# A nanobody against an Arthrobacter YlxR domain protein

The surface this nanobody covered on its target, a YlxR domain-containing protein from an unclassified Arthrobacter, comprised a helix near the C terminus, the tail beyond it, and neighbouring loops and strands. It offered hydrophobic side chains, an acidic glutamate and exposed backbone groups.

Target sequence: MAAQDSSAHAELTLPNPAVRTCIGCRKATARDQLIRLVRSTNGTGETVALVDVQARMPGRGAWLHPGLECWRLAIKRRAIGRALPGVTNVHAVELFAEEGLPTQA

Starting nanobody: QVKLEESGGGLVQAGRSLRLSCAASEHTLDDYNMGWFRQAPGKERESVAVIFPGTDITSYADSVKGRFTISRDNAKKTLYLQMNSLKPEDTAVYYCAAFESPTPPYKSWGQGTQVTVSS

In silico complex, binder last:
Amino acid sequence: MAAQDSSAHAELTLPNPAVRTCIGCRKATARDQLIRLVRSTNGTGETVALVDVQARMPGRGAWLHPGLECWRLAIKRRAIGRALPGVTNVHAVELFAEEGLPTQA
Amino acid sequence: QVKLEESGGGLVQAGRSLRLSCAASEHTLDDYNMGWFRQAPGKERESVAVIFPGTDITSYADSVKGRFTISRDNAKKTLYLQMNSLKPEDTAVYYCAAFESPTPPYKSWGQGTQVTVSS
Repeated sequence: MAAQDSSAHAELTLPNPAVRTCIGCRKATARDQLIRLVRSTNGTGETVALVDVQARMPGRGAWLHPGLECWRLAIKRRAIGRALPGVTNVHAVELFAEEGLPTQA
Repeated sequence: QVKLEESGGGLVQAGRSLRLSCAASEHTLDDYNMGWFRQAPGKERESVAVIFPGTDITSYADSVKGRFTISRDNAKKTLYLQMNSLKPEDTAVYYCAAFESPTPPYKSWGQGTQVTVSS
């Protein structure tokens, strides 16, 4: 007597394109549809978040949809500091959002 | 520093189209975040559309999505806003802006061009 359930798994595990999670709304999105943030150091030695639009700066990135609501949500929930450990100043990110990004539903 | 000059505004009937242009001076547009903004009487300035350097990422305010298209011609150093299906609520002064990355504060603004949409 033997009953072995061997599940035949579909091999439909598709390779994902470069996908990142928006730290505002938490939806997975193709990286080329998101804006990158990086950790850096300003002229006074403070650890800051910067906007890396061309995604060419070195280091770990955090990613956001290019709409004001995702950026406001990330700031409100302190998601930038969680995604970029050590950042204590997000002023550059706040200005970029409030002065540049359109409102989206 | 980039100098920006808008043109193409005017009085137009609802349902019609306009194309705004923004001429940039000495630098390529590829070096800047570029956007169109508008300010209606009694309202705060709002971001209408933005295009990002080195990528094809664009973003639109929900109020104009599907009707407006931002584009650029780097050879002519010109940013465009094609505005279709215009509505009276699109009446505003429209501004072109360039945002230098990665260090704020950054802004270069044009003088604005008036768009008036009559019903």

Every structure and effect on binding described here came from computation rather than experiment. Residues are numbered sequentially along each chain, not by an antibody scheme. Each variant was built from and compared with the parent, the best design up to that point.

## CDR3 and the target helix

The first variant carried P105R, replacing a CDR3 proline that had no stable contact with the target. Introduced into the binder, it gave a greatly improved predicted affinity and was carried forward. The arginine found no stable partner either, but binder S101 now met target F96, and binder P104 met target L95 and F96. Removing the proline's backbone constraint may have let the loop settle against the helix.

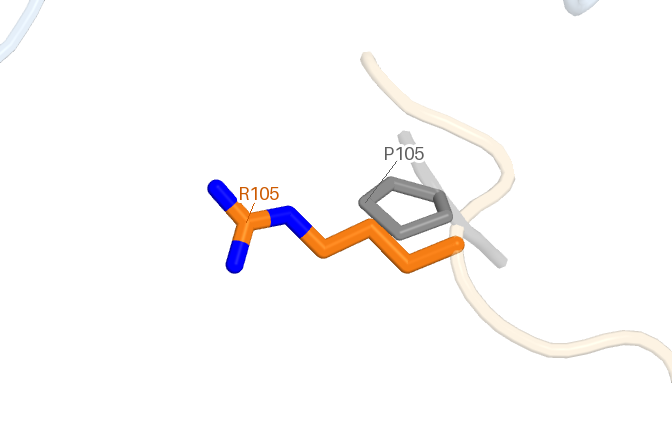
P105R, with the old side chain gray and the new one orange; target residues, blue in these close-ups, are too distant to appear here. Dashes in these pictures mark polar contacts in a single prediction; only those that persist from model to model count as bonds in the text.

F99M replaced a CDR3 phenylalanine that lay against target F96 and G100. Put simply, it made the binder stick less tightly in the prediction, and was set aside. Methionine kept only the F96 contact, and binder S101 lost its hold on that residue, although new contacts formed with target E99. A flat ring probably covered the helix at its glycine better than a flexible chain did.

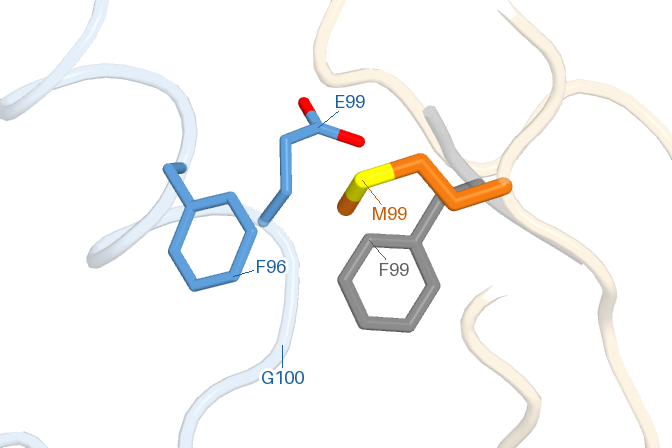
F99M beside target F96, E99 and G100.

## CDR2, the target's loops and the helix edge

S59A and K107L were made together. In CDR2, S59 had hydrogen-bonded to target Q104 and the P66 backbone while resting against P66 and P102; in CDR3, K107 had lain along target E99 and bonded to its backbone. The predicted outcome for binding was a decline. Alanine retained only the packing, and leucine scarcely reached E99. The missing hydrogen bonds were a plausible cost, though neither mutation could be blamed individually.

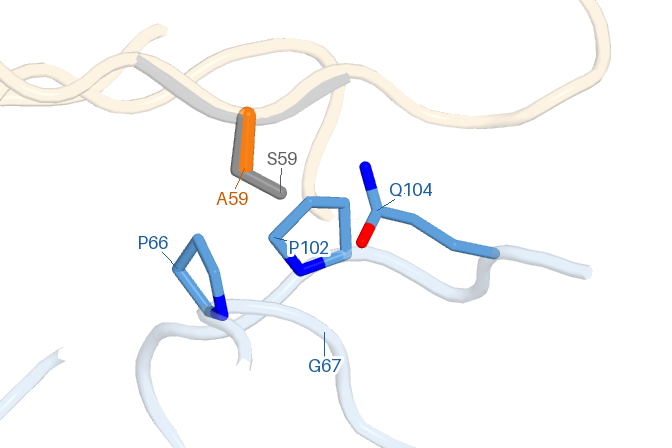
S59A with target P66, G67, P102 and Q104.

The next pair, S59P and F99H, altered the same serine and the phenylalanine covering target F96 and G100. Together they severely compromised the computed affinity. Proline still touched target P66 and P102 but made no hydrogen bonds, histidine had no lasting contact, and binder V50, F52 and P53 each lost a partner. Either proline's rigidity or histidine's polarity could have unsettled the fit.

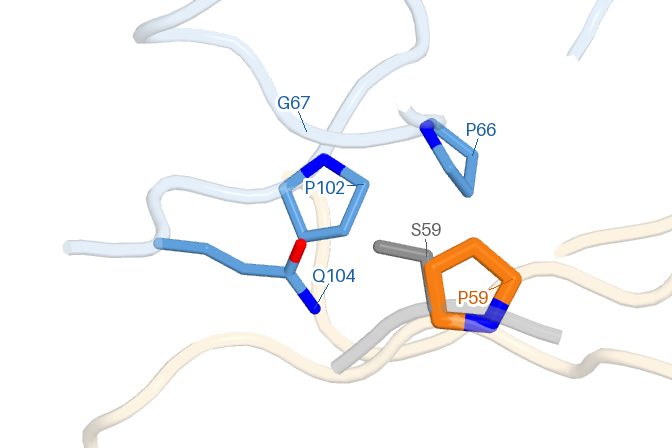
S59P with target P66, G67, P102 and Q104.

P53A shortened a CDR2 residue that rested on target V53, and the accompanying Y106D replaced a CDR3 tyrosine with no regular contact. This variant was predicted to stick more tightly and became the parent. Alanine only grazed target V53 and Q54, aspartate made no steady contact, and binder V50 loosened from target P102. The contacts did not explain the gain, which could not be assigned to either mutation.

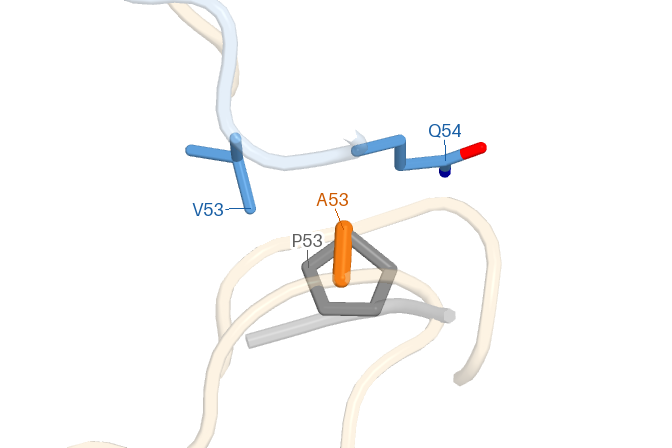
P53A near target V53 and Q54.

V50Q changed a CDR2 valine that lightly brushed target G100 and P102. The modelled result was a decline in binding. Glutamine reached G100 and hydrogen-bonded to its backbone, but binder N33, F52 and D62 lost contacts with target F96, V53 and A105, respectively. The longer side chain seemed to gain its bond at the expense of the surrounding fit.

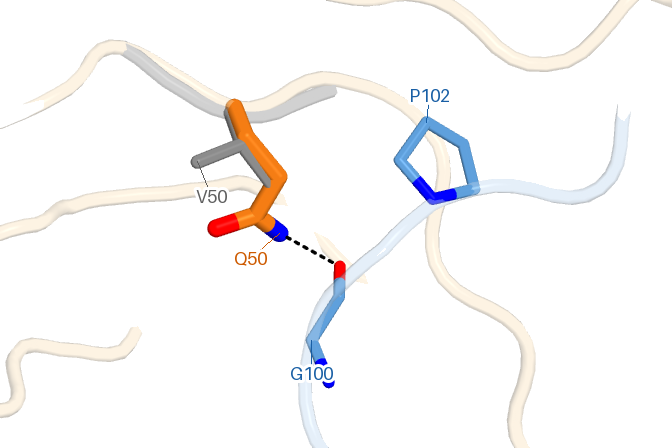
V50Q beside target G100 and P102.

## The CDR3 loop and its surroundings

T103G removed the side chain of a CDR3 threonine that had no persistent target contact. With this mutation, the predicted affinity was compromised. Glycine just reached target A92; some CDR2 contacts were gained, but binder S59 lost its bond to target Q104 and binder S101 left target V51. Glycine's backbone freedom may have made the loop's bound shape harder to hold.

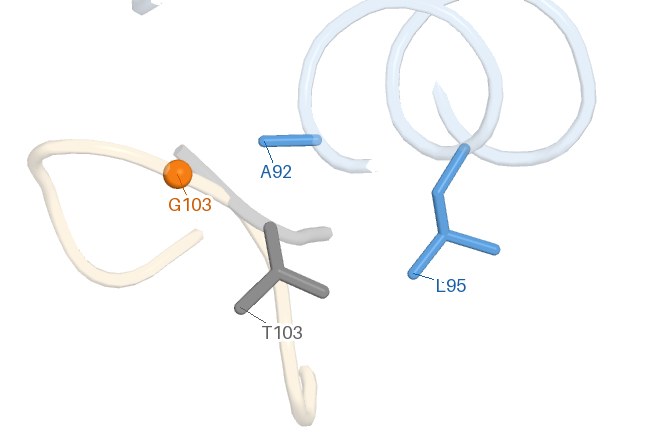
T103G near target A92 and L95.

S101W put the largest side chain in place of a CDR3 serine that touched target V51. The binder was expected to stick far less tightly as a result. Tryptophan reached target F96, but binder N33 and F99 both lost contact with it, and binder P102 left target L50. The indole apparently displaced its neighbours from an already occupied surface.

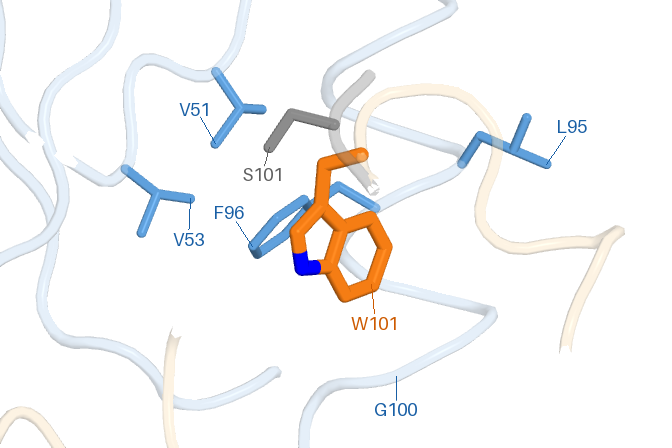
S101W among target V51, V53, L95, F96 and G100.

A smaller change, S101V, was made to the same serine next to target V51. The computed outcome was again a decline, though a milder one. Valine contacted target V53 instead, and binder P102 again parted from target L50. Even modest hydrophobic bulk seemed to shift the loop.

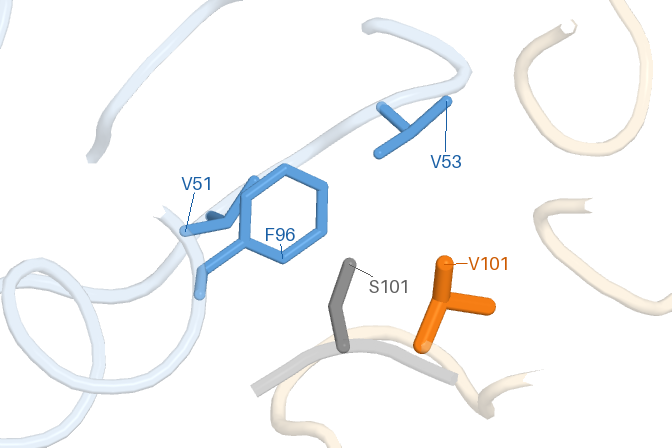
S101V with target V51, V53 and F96.

F99Q exchanged the binder's ring over target F96 and G100 for a polar amide. It left the predicted affinity badly compromised. Glutamine held no stable contact, and binder N33, D62 and S101 each lost one. Together with the methionine and histidine variants, this suggested a need for a broad nonpolar face at position 99.

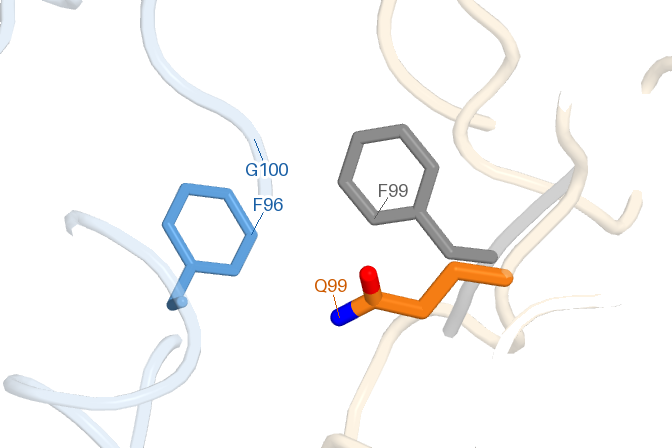
F99Q beside target F96 and G100.

S59L and S101D combined changes to two binder serines, the first bonded to target P66 and Q104, the second touching target V51. In the model, this binder stuck about as tightly as before, and the parent was retained. Leucine traded the hydrogen bonds for packing against target G67, L101, P102 and Q104. Aspartate touched target V51 and V53 and bonded to the V53 backbone, but sat near the like-charged target D52. Gains and losses may have cancelled, with each mutation's share unknown.

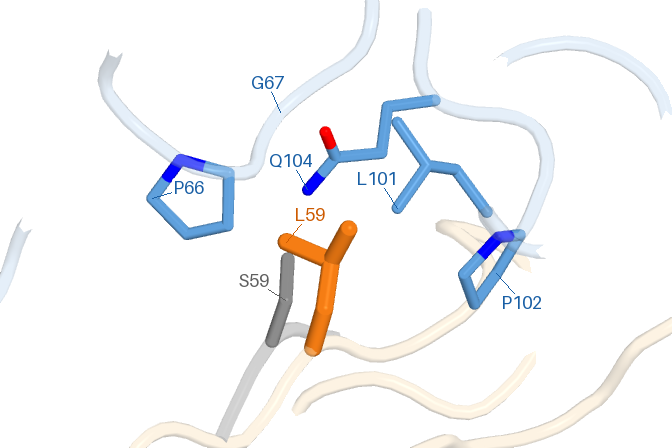
S59L with target P66, G67, L101, P102 and Q104.

## CDR1 and CDR3 around the hydrophobic patch

N33D placed a charge on a CDR1 residue that lay against target F96. The predicted effect on binding was a steep decline. Aspartate contacted target V53 instead, while binder F52 and S101 lost their contacts with target V53 and V51. Since asparagine and aspartate are nearly the same shape, the likely cost was a carboxylate shedding water among hydrophobic side chains.

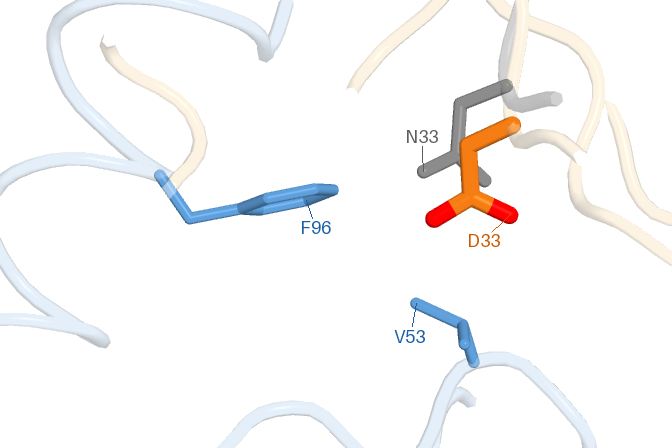
N33D near target V53 and F96.

P104T replaced the CDR3 proline that rested on target L95 and F96. The mutation weakened the computed affinity. Threonine made only glancing contact with target L95 and E99, and binder S101 and P102 shifted their contacts. Proline had probably supplied both a compact nonpolar surface and a fixed turn in the loop.

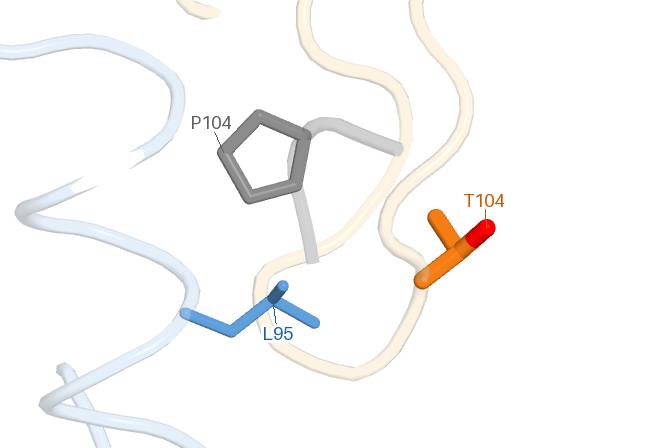
P104T near target L95, with the old binder superimposed on the new pose.

S101M and R105V changed two CDR3 residues, the serine on target V51 and the arginine, which in this parent brushed target E99. The pair was predicted to make the binder stick much less tightly. Methionine moved to target V53, as valine had at that position, and V105 only skimmed target L95. Extra bulk at 101 and the loss of a positive charge near E99 could both have contributed.

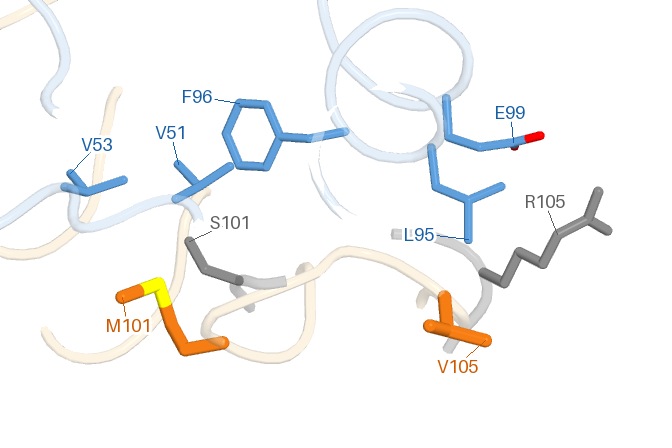
S101M and R105V with target V51, V53, L95, F96 and E99.

D30N neutralized a CDR1 aspartate that made only marginal contact with target Q54. Modelled binding showed essentially no change, and the parent stayed. Asparagine kept the same faint contact, suggesting that charge mattered little at this peripheral, presumably solvated position.

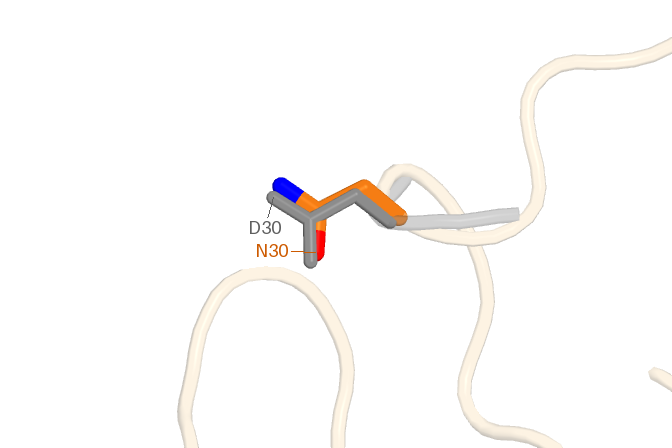
D30N, with no target residue near enough to be drawn.

## The CDR3 tip and the contacts beside the tail

T103N returned to the CDR3 threonine that lacked a steady target partner. It improved the predicted affinity and was carried forward. Asparagine had no steady partner either. Binder V50 regained target P102, while binder N33, S47 and I57 each lost an interaction, so the contacts gave no clear explanation. Given the glycine result, an effect on loop shape was possible.

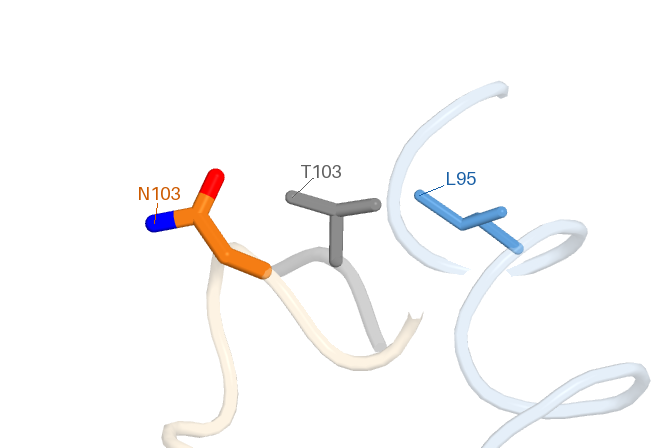
T103N near target L95.

S59A was then paired with P104M. In this parent, binder S59 bonded to the target's P66 backbone and touched P66 and P102, while binder P104 lay on target L95 and E99. The variant was expected to stick less tightly and was not kept. Alanine gave up the hydrogen bond; methionine spread over target F96, E99 and G100, while binder S101 left F96. The lost bond, the lost proline rigidity, or both may have outweighed the wider packing.

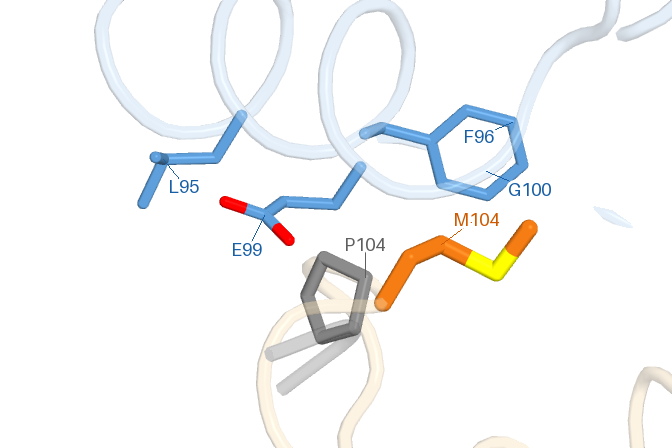
P104M with target L95, F96, E99 and G100.

## What the target asked of a binder

The best design overall combined P53A, T103N, P105R and Y106D. Its predicted binding was far better than that of the starting nanobody, and its interface was modelled with confidence.

Final sequence: QVKLEESGGGLVQAGRSLRLSCAASEHTLDDYNMGWFRQAPGKERESVAVIFAGTDITSYADSVKGRFTISRDNAKKTLYLQMNSLKPEDTAVYYCAAFESPNPRDKSWGQGTQVTVSS

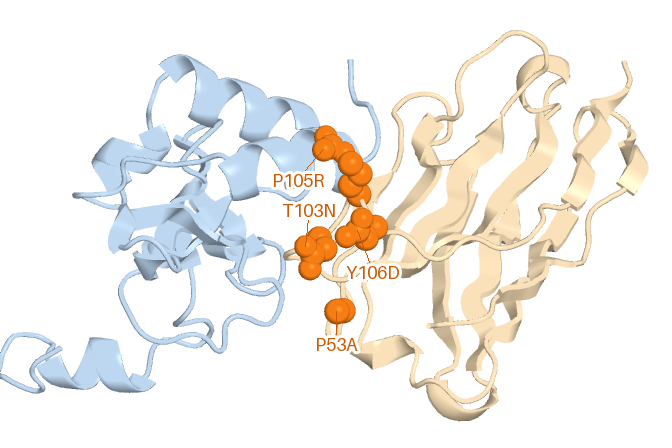
The final complex, with the target pale blue, the binder pale orange and the side chains that differ from the start as orange spheres.

The predictions favored a CDR3 fitted closely to the target helix: phenylalanine at binder position 99 over target G100, a small serine at 101 beside target F96, and proline at 104 on target L95 and E99. Binder R105 and K107 both formed salt bridges with target E99 in the final model. Asparagine was preferred at 103 despite making no steady contact, a reminder that the improvements all arose at positions that gripped the target little in their new form.

On the other side of the interface, binder F52 and I57 provided nonpolar packing around target P66, and S59 bonded to its backbone. Serine was the safest choice there, although leucine was tolerated alongside S101D. The compact binder V50 lay on target P102, and framework Y60 and D62 held the target's tail through backbone hydrogen bonds, though neither was varied.

The predictions argued against a negative charge at binder position 33, glutamine at 50, polar or flexible replacements at 99, hydrophobic bulk at 101, glycine at 103 and removal of the proline at 104. New contacts were of little value when they displaced those already in place.